Side-chain replacements in a minibinder against a DUF4326 protein

The target is a DUF4326 domain-containing protein from Streptomycetaceae.

Target sequence: MSPTRIKRERTRGWRAPEGAIYVGRGTAWGNPYAVVRQADGLYGIPDPIDSLSTWATFDYERDARAEAALLFRAWIAERPTLIARARRELAGRNLMCWCPLDQPCHADVLLELANGGDQ

Starting binder sequence: VKKYKHPPVHLSVRRGEITLTIYNSDGSVVGIVPLNGLSPEEIIRRLKEYMQKDPVGREVVRILEEEVKKRPMTFSALLFLLQRLWRELKERNQ

Predicted starting complex, target first:
């Protein structure tokens, strides 16, 4: 059974599956490139170091999330120690975050790096 | 005194239009580049046109030109590297 993404839910009674690892914000696995719905209804990606600045702005959530995941891929590619840790700690594990399963997510990048890279 | 921290560029994807706004260090706009249909190499040439008066910008462009020759780059990787180089070189240029 290949490991997969799990969407964390807020519904009453929902519980994380046994053995799933949360990879969202606040963990070592978090994507520094957040997607934020702005007051004007657009989707922004703030600068991860200076959150008062905005890196990118999009009409559609899917496009913003796709860019955020691609930025995460570029970001983690410069961090070989974190990649090695992902291979040790995340291999074979389902990865959990808040992102809808039909949307792009940095957890897809982590699944690739930990399980299917073969590189 | 630092009045404004700003990435050198901002990407806008709206109504089917992909545009890149290029900023001075003071936050004013240098130029707006429509990106639809441009390759990473074409984008770098356009950046060069707008950034050549800034020593940090010239060095960023020089490095981007070298990196794109080494391997294919996605648009997102290009923008990530641009932002990272700008921040890094700006800090060294204290």
């Amino acid at each position: 059974m290949s490991p997969t993404r799990i969407k964390r839910e807020r519904t009453r009674g929902w519980r994380a599956p046994e053995g799933a690892i949360y990879v969202g914000r606040g963990t070592a696995w978090g994507n520094p490139y957040a997607v934020v719905r702005q007051a004007d209804g657009l989707y922004g990606i703030p600068d991860p170091i200076d959150s008062l600045s905005t890196w990118a702005t999009f009409d559609y959530e899917r496009d913003a999330r796709a860019e955020a995941a691609l930025l995460f891929r570029a970001w983690i590619a410069e961090r070989p120690t974190l990649i090695a840790r992902a291979r040790r700690e995340l291999a074979g594990r389902n990865l959990m975050c808040w992102c809808p399963l039909d949307q792009p997510c940095h957890a897809d990048v982590l699944l690739e790096l930990a399980n299917g890279g073969d590189q | 005194v630092k009045k404004y921290k700003h990435p050198p560029v901002h990407l806008s994807v709206r109504r089917g239009e992909i545009t890149l706004t290029i900023y001075n260090s003071d936050g004013s706009v240098v130029g707006i580049v429509p990106l639809n249909g441009l390759s990473p190499e074409e984008i770098i040439r356009r950046l060069k046109e707008y950034m050549q008066k800034d020593p940090v910008g010239r060095e960023v462009v020089r490095i981007l030109e070298e990196e794109v020759k080494k391997r294919p780059m996605t648009f997102s990787a290009l923008l990530f590297l641009l932002q990272r180089l700008w921040r890094e070189l700006k800090e060294r240029n204290q």

All structures and changes in binding described here are computed predictions, not laboratory measurements.

Trial 1. The replacement P7I falls in a loop near the binder's N-terminus, where the proline rests against target S53. Assessment against the target places P7I above the starting design in predicted binding, and it becomes the baseline. The isoleucine keeps the contact with S53 and also reaches target D47, while elsewhere the salt bridge between binder R14 and target D59 is lost. A branched side chain on a less constrained backbone may let the loop settle more fully against the target.

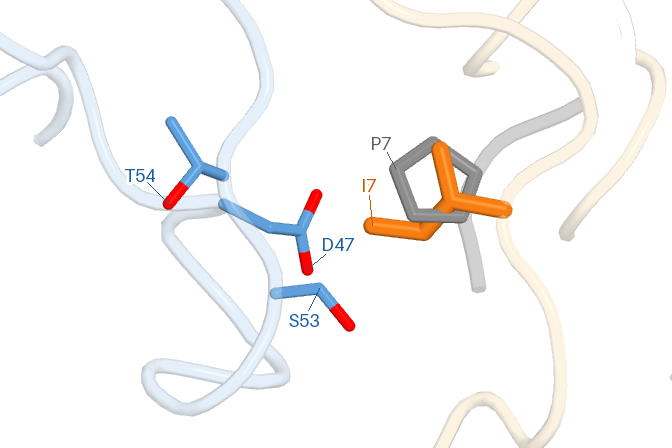
The P7I site with target D47, S53 and T54, showing the old side chain in gray, the new one in orange and the target's residues in blue. Dashes in these pictures mark polar contacts in a single prediction; some don't hold up in repeat predictions, and the text doesn't count them.

Trial 2. R87F alters the binder's third helix, where the arginine forms a salt bridge with target D47 and lies against target I49. In terms of predicted binding, R87F is a large step backward from the baseline, and it is discarded. The phenylalanine touches D47 but has no charge to offer it, and the contact with I49 is gone. Arginine probably suits this site because its tip can pair with a carboxylate while its aliphatic stem covers a nonpolar neighbor.

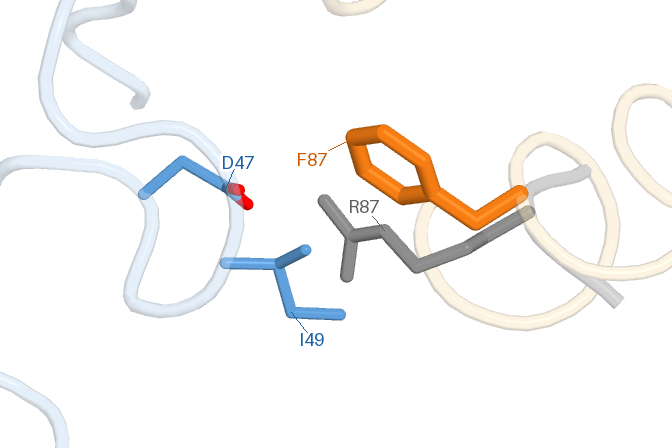
R87F beside target D47 and I49.

Trial 3. S76G removes a small side chain from the same helix, one that hydrogen-bonds to target E67 and contacts target L70. The prediction for S76G: a much worse binder, which is not kept. The glycine only grazes target E67 and L71, and a new contact between binder I7 and target W55 does not compensate. Loss of the hydroxyl is a likely cause, and the low helix propensity of glycine may add to the cost.

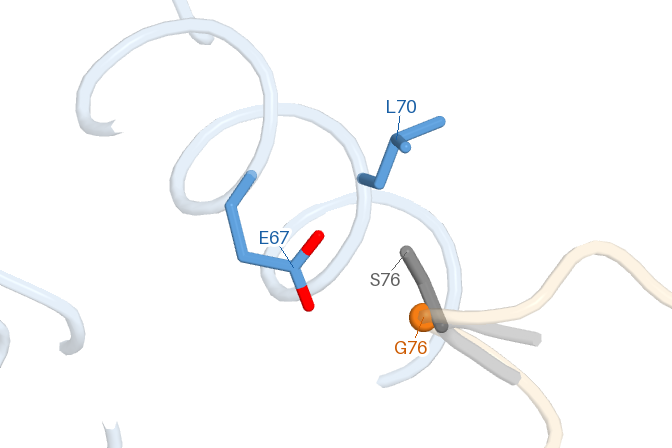
S76G with target E67 and L70.

Trial 4. F80Y adds a hydroxyl to a ring on the third helix that sits among target Y33, L71, A74, W75 and E78. Under F80Y, modelled binding to the target is better, and the variant becomes the baseline. The tyrosine gives up L71, retains the other neighbors, and forms hydrogen bonds to target E78 and R79. The site appears to be a hydrophobic hollow with a polar rim, and tyrosine can engage both parts.

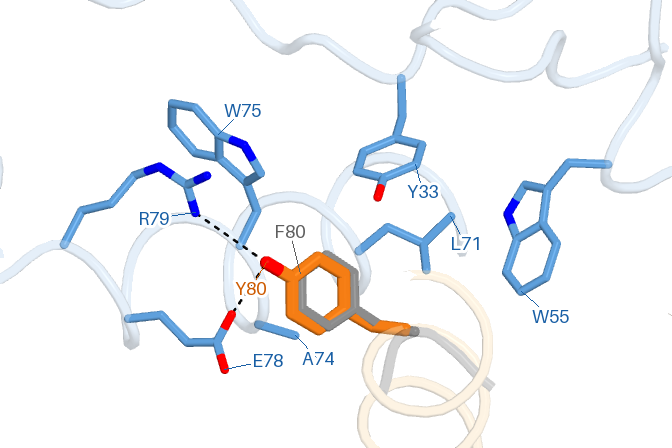
F80Y among target Y33, W55, L71, A74, W75, E78 and R79.

Trial 5. R46K exchanges one basic residue for another in the binder's first helix, where the arginine makes no lasting contact with the target. The calculation places R46K about level with the baseline in predicted binding, so R46 stays. The lysine is equally uninvolved, and a replacement that conserves charge away from the interface presumably leaves recognition undisturbed.

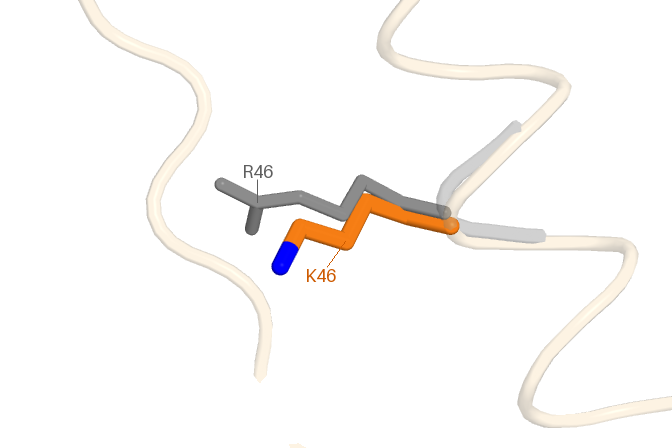
R46K, with no target residue near enough to be drawn.

Trial 6. Y80L replaces the binder tyrosine that contacts target Y33, A74, W75 and E78 and hydrogen-bonds to E78 and R79. For predicted binding, Y80L is a large step back, and the tyrosine is retained. The leucine still meets Y33, A74 and W75 and picks up target L71, but it no longer engages E78 or R79. The missing polar contacts may contribute, as may a poor fit of this particular shape in the hollow. Hydrophobicity alone does not seem to guarantee a good match here.

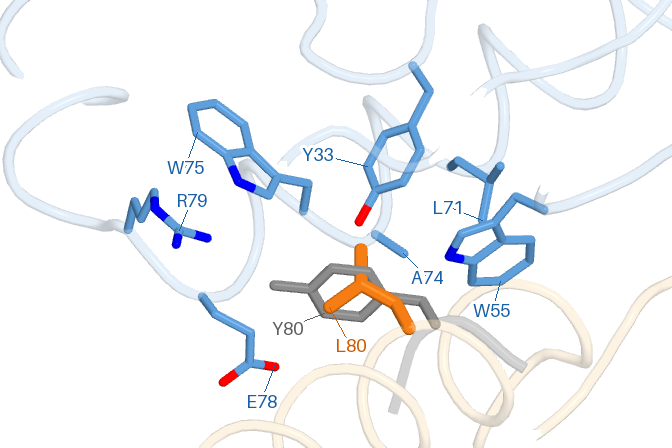
Y80L surrounded by target Y33, W55, L71, A74, W75, E78 and R79.

Trial 7. S12G and R15I are made together. S12, in the binder's first strand, only brushes target T57, while R15, in the following loop, hydrogen-bonds through its backbone to target D59. The forecast for the pair: a far worse binder, and neither replacement is carried forward. The variant cannot be placed on the target with confidence, so its contacts are unknown. Glycine might loosen the strand that pairs with the target, or isoleucine might reshape the loop, but the trial does not separate these possibilities.

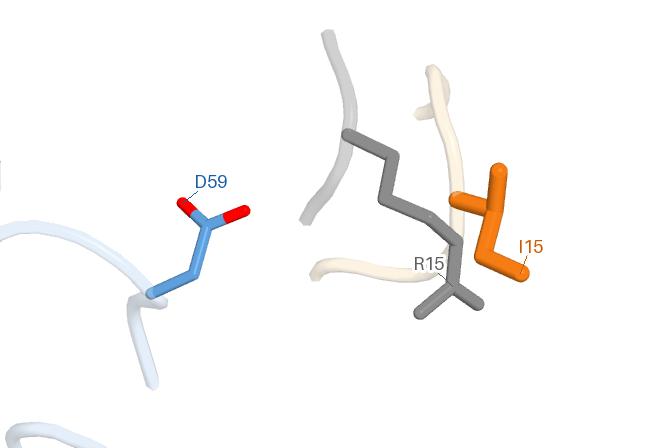
R15I near target D59, with the variant laid onto the earlier design's pose.

Trial 8. R14M and Y80H change both the strand and the third helix of the binder. R14 leans on target L42, and Y80 occupies the hollow at target Y33, A74 and W75, with hydrogen bonds to E78 and R79. Under these replacements, predicted binding is worse, and the baseline stands. The methionine spreads across target L42, T57, F58 and D59. The histidine stays against A74 and W75 and hydrogen-bonds to Y33 and E78, but not to R79. A smaller, more polar ring may suit the hollow less well, or the lost positive charge near D59 may matter. Neither replacement can be blamed alone.

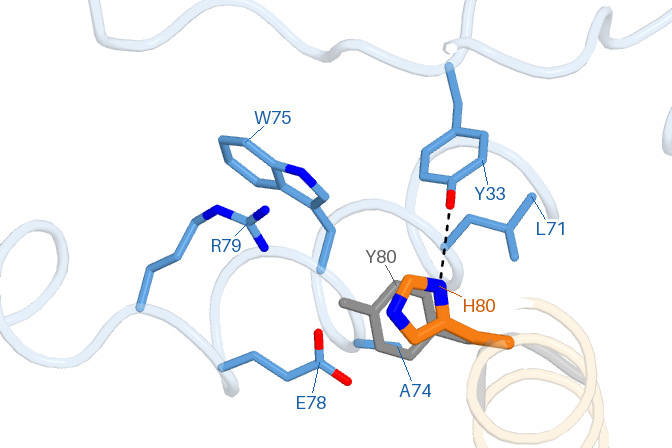
Y80H with target Y33, L71, A74, W75, E78 and R79.

Trial 9. V13L lengthens a residue in the binder's strand that forms backbone hydrogen bonds with target T57 and D59 and sits against target F58. The comparison puts V13L below the baseline in predicted binding, and it is dropped. The leucine preserves these interactions and adds target D63, and binder R14 regains its salt bridge with D59, so the contacts do not explain the decline. One possibility is that valine, being β-branched, supports the strand conformation better.

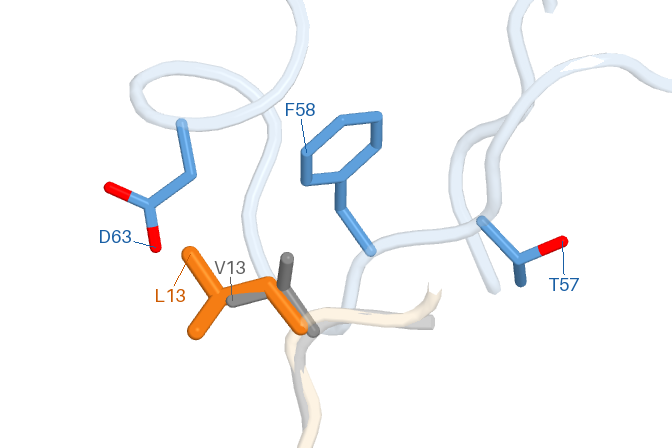
V13L alongside target T57, F58 and D63.

Trial 10. K5E and Q83H are introduced together. K5, in the binder's N-terminal loop, has no persistent target contact in the baseline, whereas Q83, on the third helix, hydrogen-bonds to target Y33 and D47 and lies against target W55. In terms of predicted binding, the pair is a large improvement, and both replacements enter the baseline. E5 makes only glancing contact with target S53. H83 gives up the bonds to Y33 and D47, and instead both rests against W55 and hydrogen-bonds to it. Nearby, binder L79 shifts from target W55 to target L71. A polar ring is a plausible partner for the indole of tryptophan, but no variant isolates either replacement, so the gain belongs to the pair.

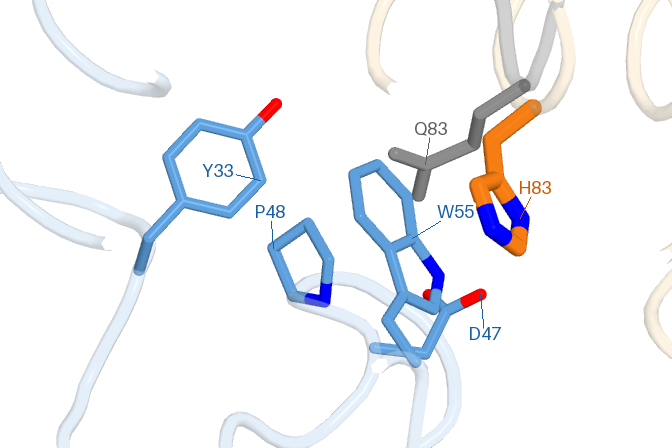
Q83H with target Y33, D47, P48 and W55.

Trial 11. H10Y and S76K enlarge two binder residues. H10, in the strand, contacts target T54 and A56 and hydrogen-bonds to T57, while S76 hydrogen-bonds to target E67 beside L70. The prediction for this combination: a much worse binder, leaving the baseline unchanged. No reliable bound arrangement emerges. Lysine could in principle pair with E67, but it may be too long for a site that accommodates serine, and tyrosine may disturb the fit along the strand. Either or both could be responsible.

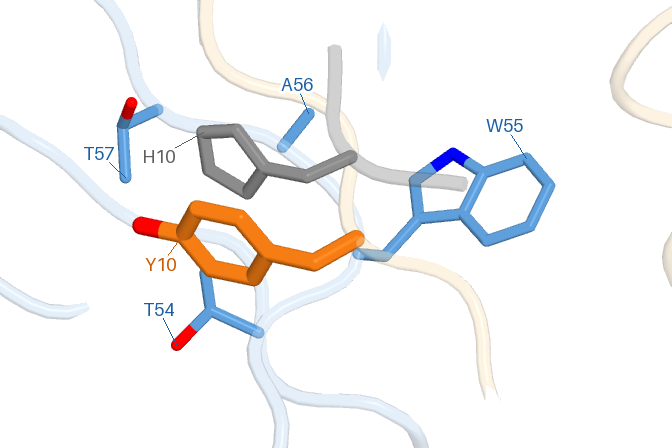
H10Y next to target T54, W55, A56 and T57.

Trial 12. H83M and R87M lie on successive turns of the binder's third helix. H83 contacts and hydrogen-bonds to target W55, and R87 forms a salt bridge with target D47 while touching I49. Under the double replacement, computed binding is far worse, and both original residues remain. The methionines keep the nonpolar contacts with W55 and I49 but lose the hydrogen bond and the salt bridge. Binder H10 also trades its contact with target T54 for one with T57, and binder L79 leaves target L71. The shares of the two replacements are unknown, but together with R87F the result suggests that this face of the helix needs polar partnerships as well as surface coverage.

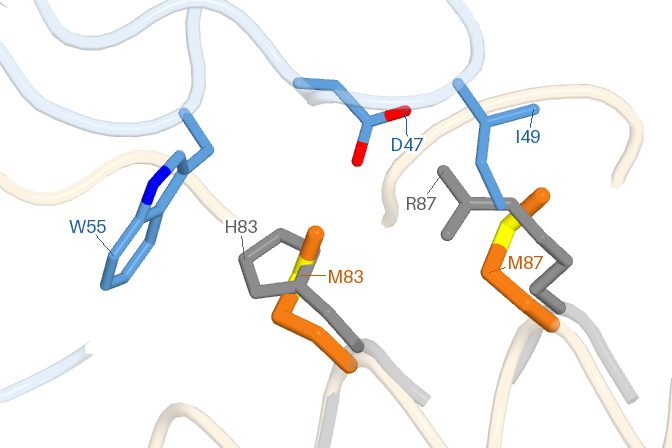
R87M and H83M with target D47, I49 and W55.

Trial 13. E49K reverses a charge in the binder's first helix, where the glutamate has no regular contact with the target. Assessment places E49K roughly level with the baseline in predicted binding, and it is not adopted. The lysine also stays clear of the target, so this position is probably too remote for its charge to count.

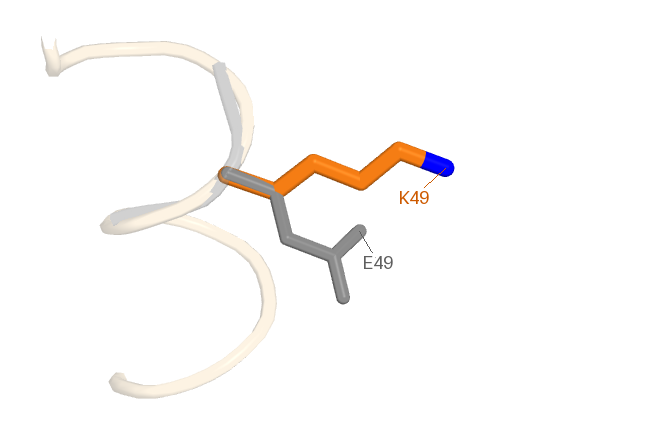
E49K, which has no target residue close enough to draw.

Trial 14. E5H changes the binder loop residue that just skims target S53. For predicted binding, E5H is neither a clear gain nor a clear loss, so E5 is kept. The histidine contacts target D50 and forms a backbone hydrogen bond to S53, without evident benefit. This edge of the interface seems permissive, and a negative charge at position 5 does not appear to be required.

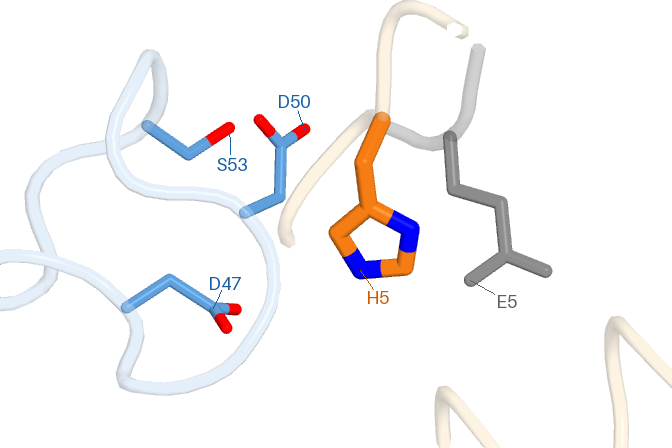
E5H near target D47, D50 and S53.

Trial 15. Y80I is combined with R92K, both in the binder's third helix. Y80 fills the hollow at target Y33, A74 and W75 and hydrogen-bonds to E78 and R79, while R92 makes no sustained target contact. The expectation for the pair: essentially no change in binding, and the baseline is retained. K92 likewise stays off the target. I80 loses the hydrogen bonds but contacts target Y33, W55, L71, A74 and W75. Binder H10 and S76 gain contacts with target T57 and L71, respectively, and binder R84 lies less closely against target E78. Broader nonpolar contact may offset the lost bonds, so tyrosine appears not to be indispensable. The contrast with leucine could reflect side-chain shape, although the baseline has changed since that trial and R92K is also present.

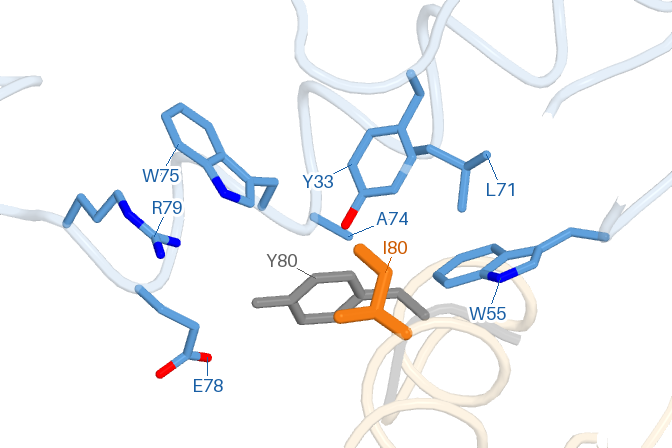
Y80I among target Y33, W55, L71, A74, W75, E78 and R79.

Trial 16. V9F places an aromatic ring in the binder's strand, where the valine makes only faint contact with target W55. Under V9F, predicted binding is worse, and the valine stays. The phenylalanine does settle against W55, but binder H10 shifts its contact from target T54 to T57, binder L79 parts from target L71, and binder Y80 loses its hydrogen bond to target R79. The added bulk probably nudges both strand and helix out of their preferred positions.

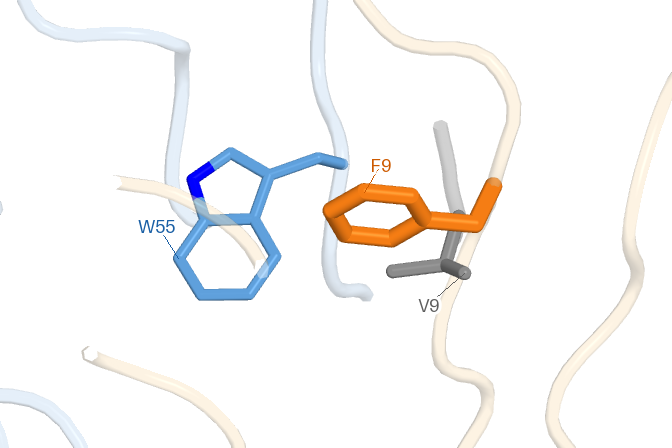
V9F beside target W55.

The best design overall is the one from trial 10, carrying K5E, P7I, F80Y and Q83H. It is predicted to bind far better than the starting design, and its interface is modelled with confidence.

Final binder sequence: VKKYEHIPVHLSVRRGEITLTIYNSDGSVVGIVPLNGLSPEEIIRRLKEYMQKDPVGREVVRILEEEVKKRPMTFSALLYLLHRLWRELKERNQ

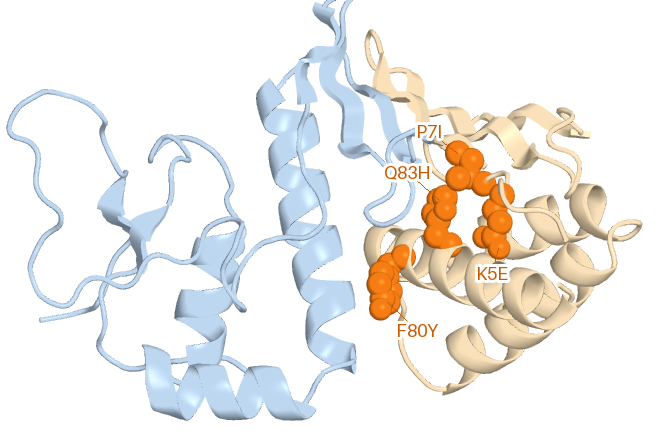
The whole final complex, with the target in pale blue, the binder in pale orange and the side chains that differ from the start as orange spheres.

The predictions favor a binder that holds this target with a strand and a helix. In the strand, binder L11 and V13 pair through their backbones with target W55, T57 and D59, supported by H10 at target T57, R14 at target L42 and the backbone of R15 at target D59. Valine is preferred to phenylalanine at position 9 and to leucine at position 13, even though the larger residues make more contact. The paired replacements S12G with R15I and H10Y with S76K are best avoided.

On the helix, the predictions favor a small hydrogen-bonding residue at 76 for target E67, and arginine at 87 for target D47 and I49. Position 80 needs a well-fitting, largely hydrophobic side chain for target Y33, A74 and W75. Tyrosine serves and also reaches target E78 and R79, isoleucine appears tolerable in the final background, and leucine fares badly where tested. The best design also has histidine at 83 against target W55, L79 against target L71, and R84 in a salt bridge with target E78. Glycine at 76 and nonpolar residues at 87 are disfavored. In the N-terminal loop, isoleucine is preferred to proline at 7, while position 5, like the noncontacting positions 46 and 49, appears to allow some freedom.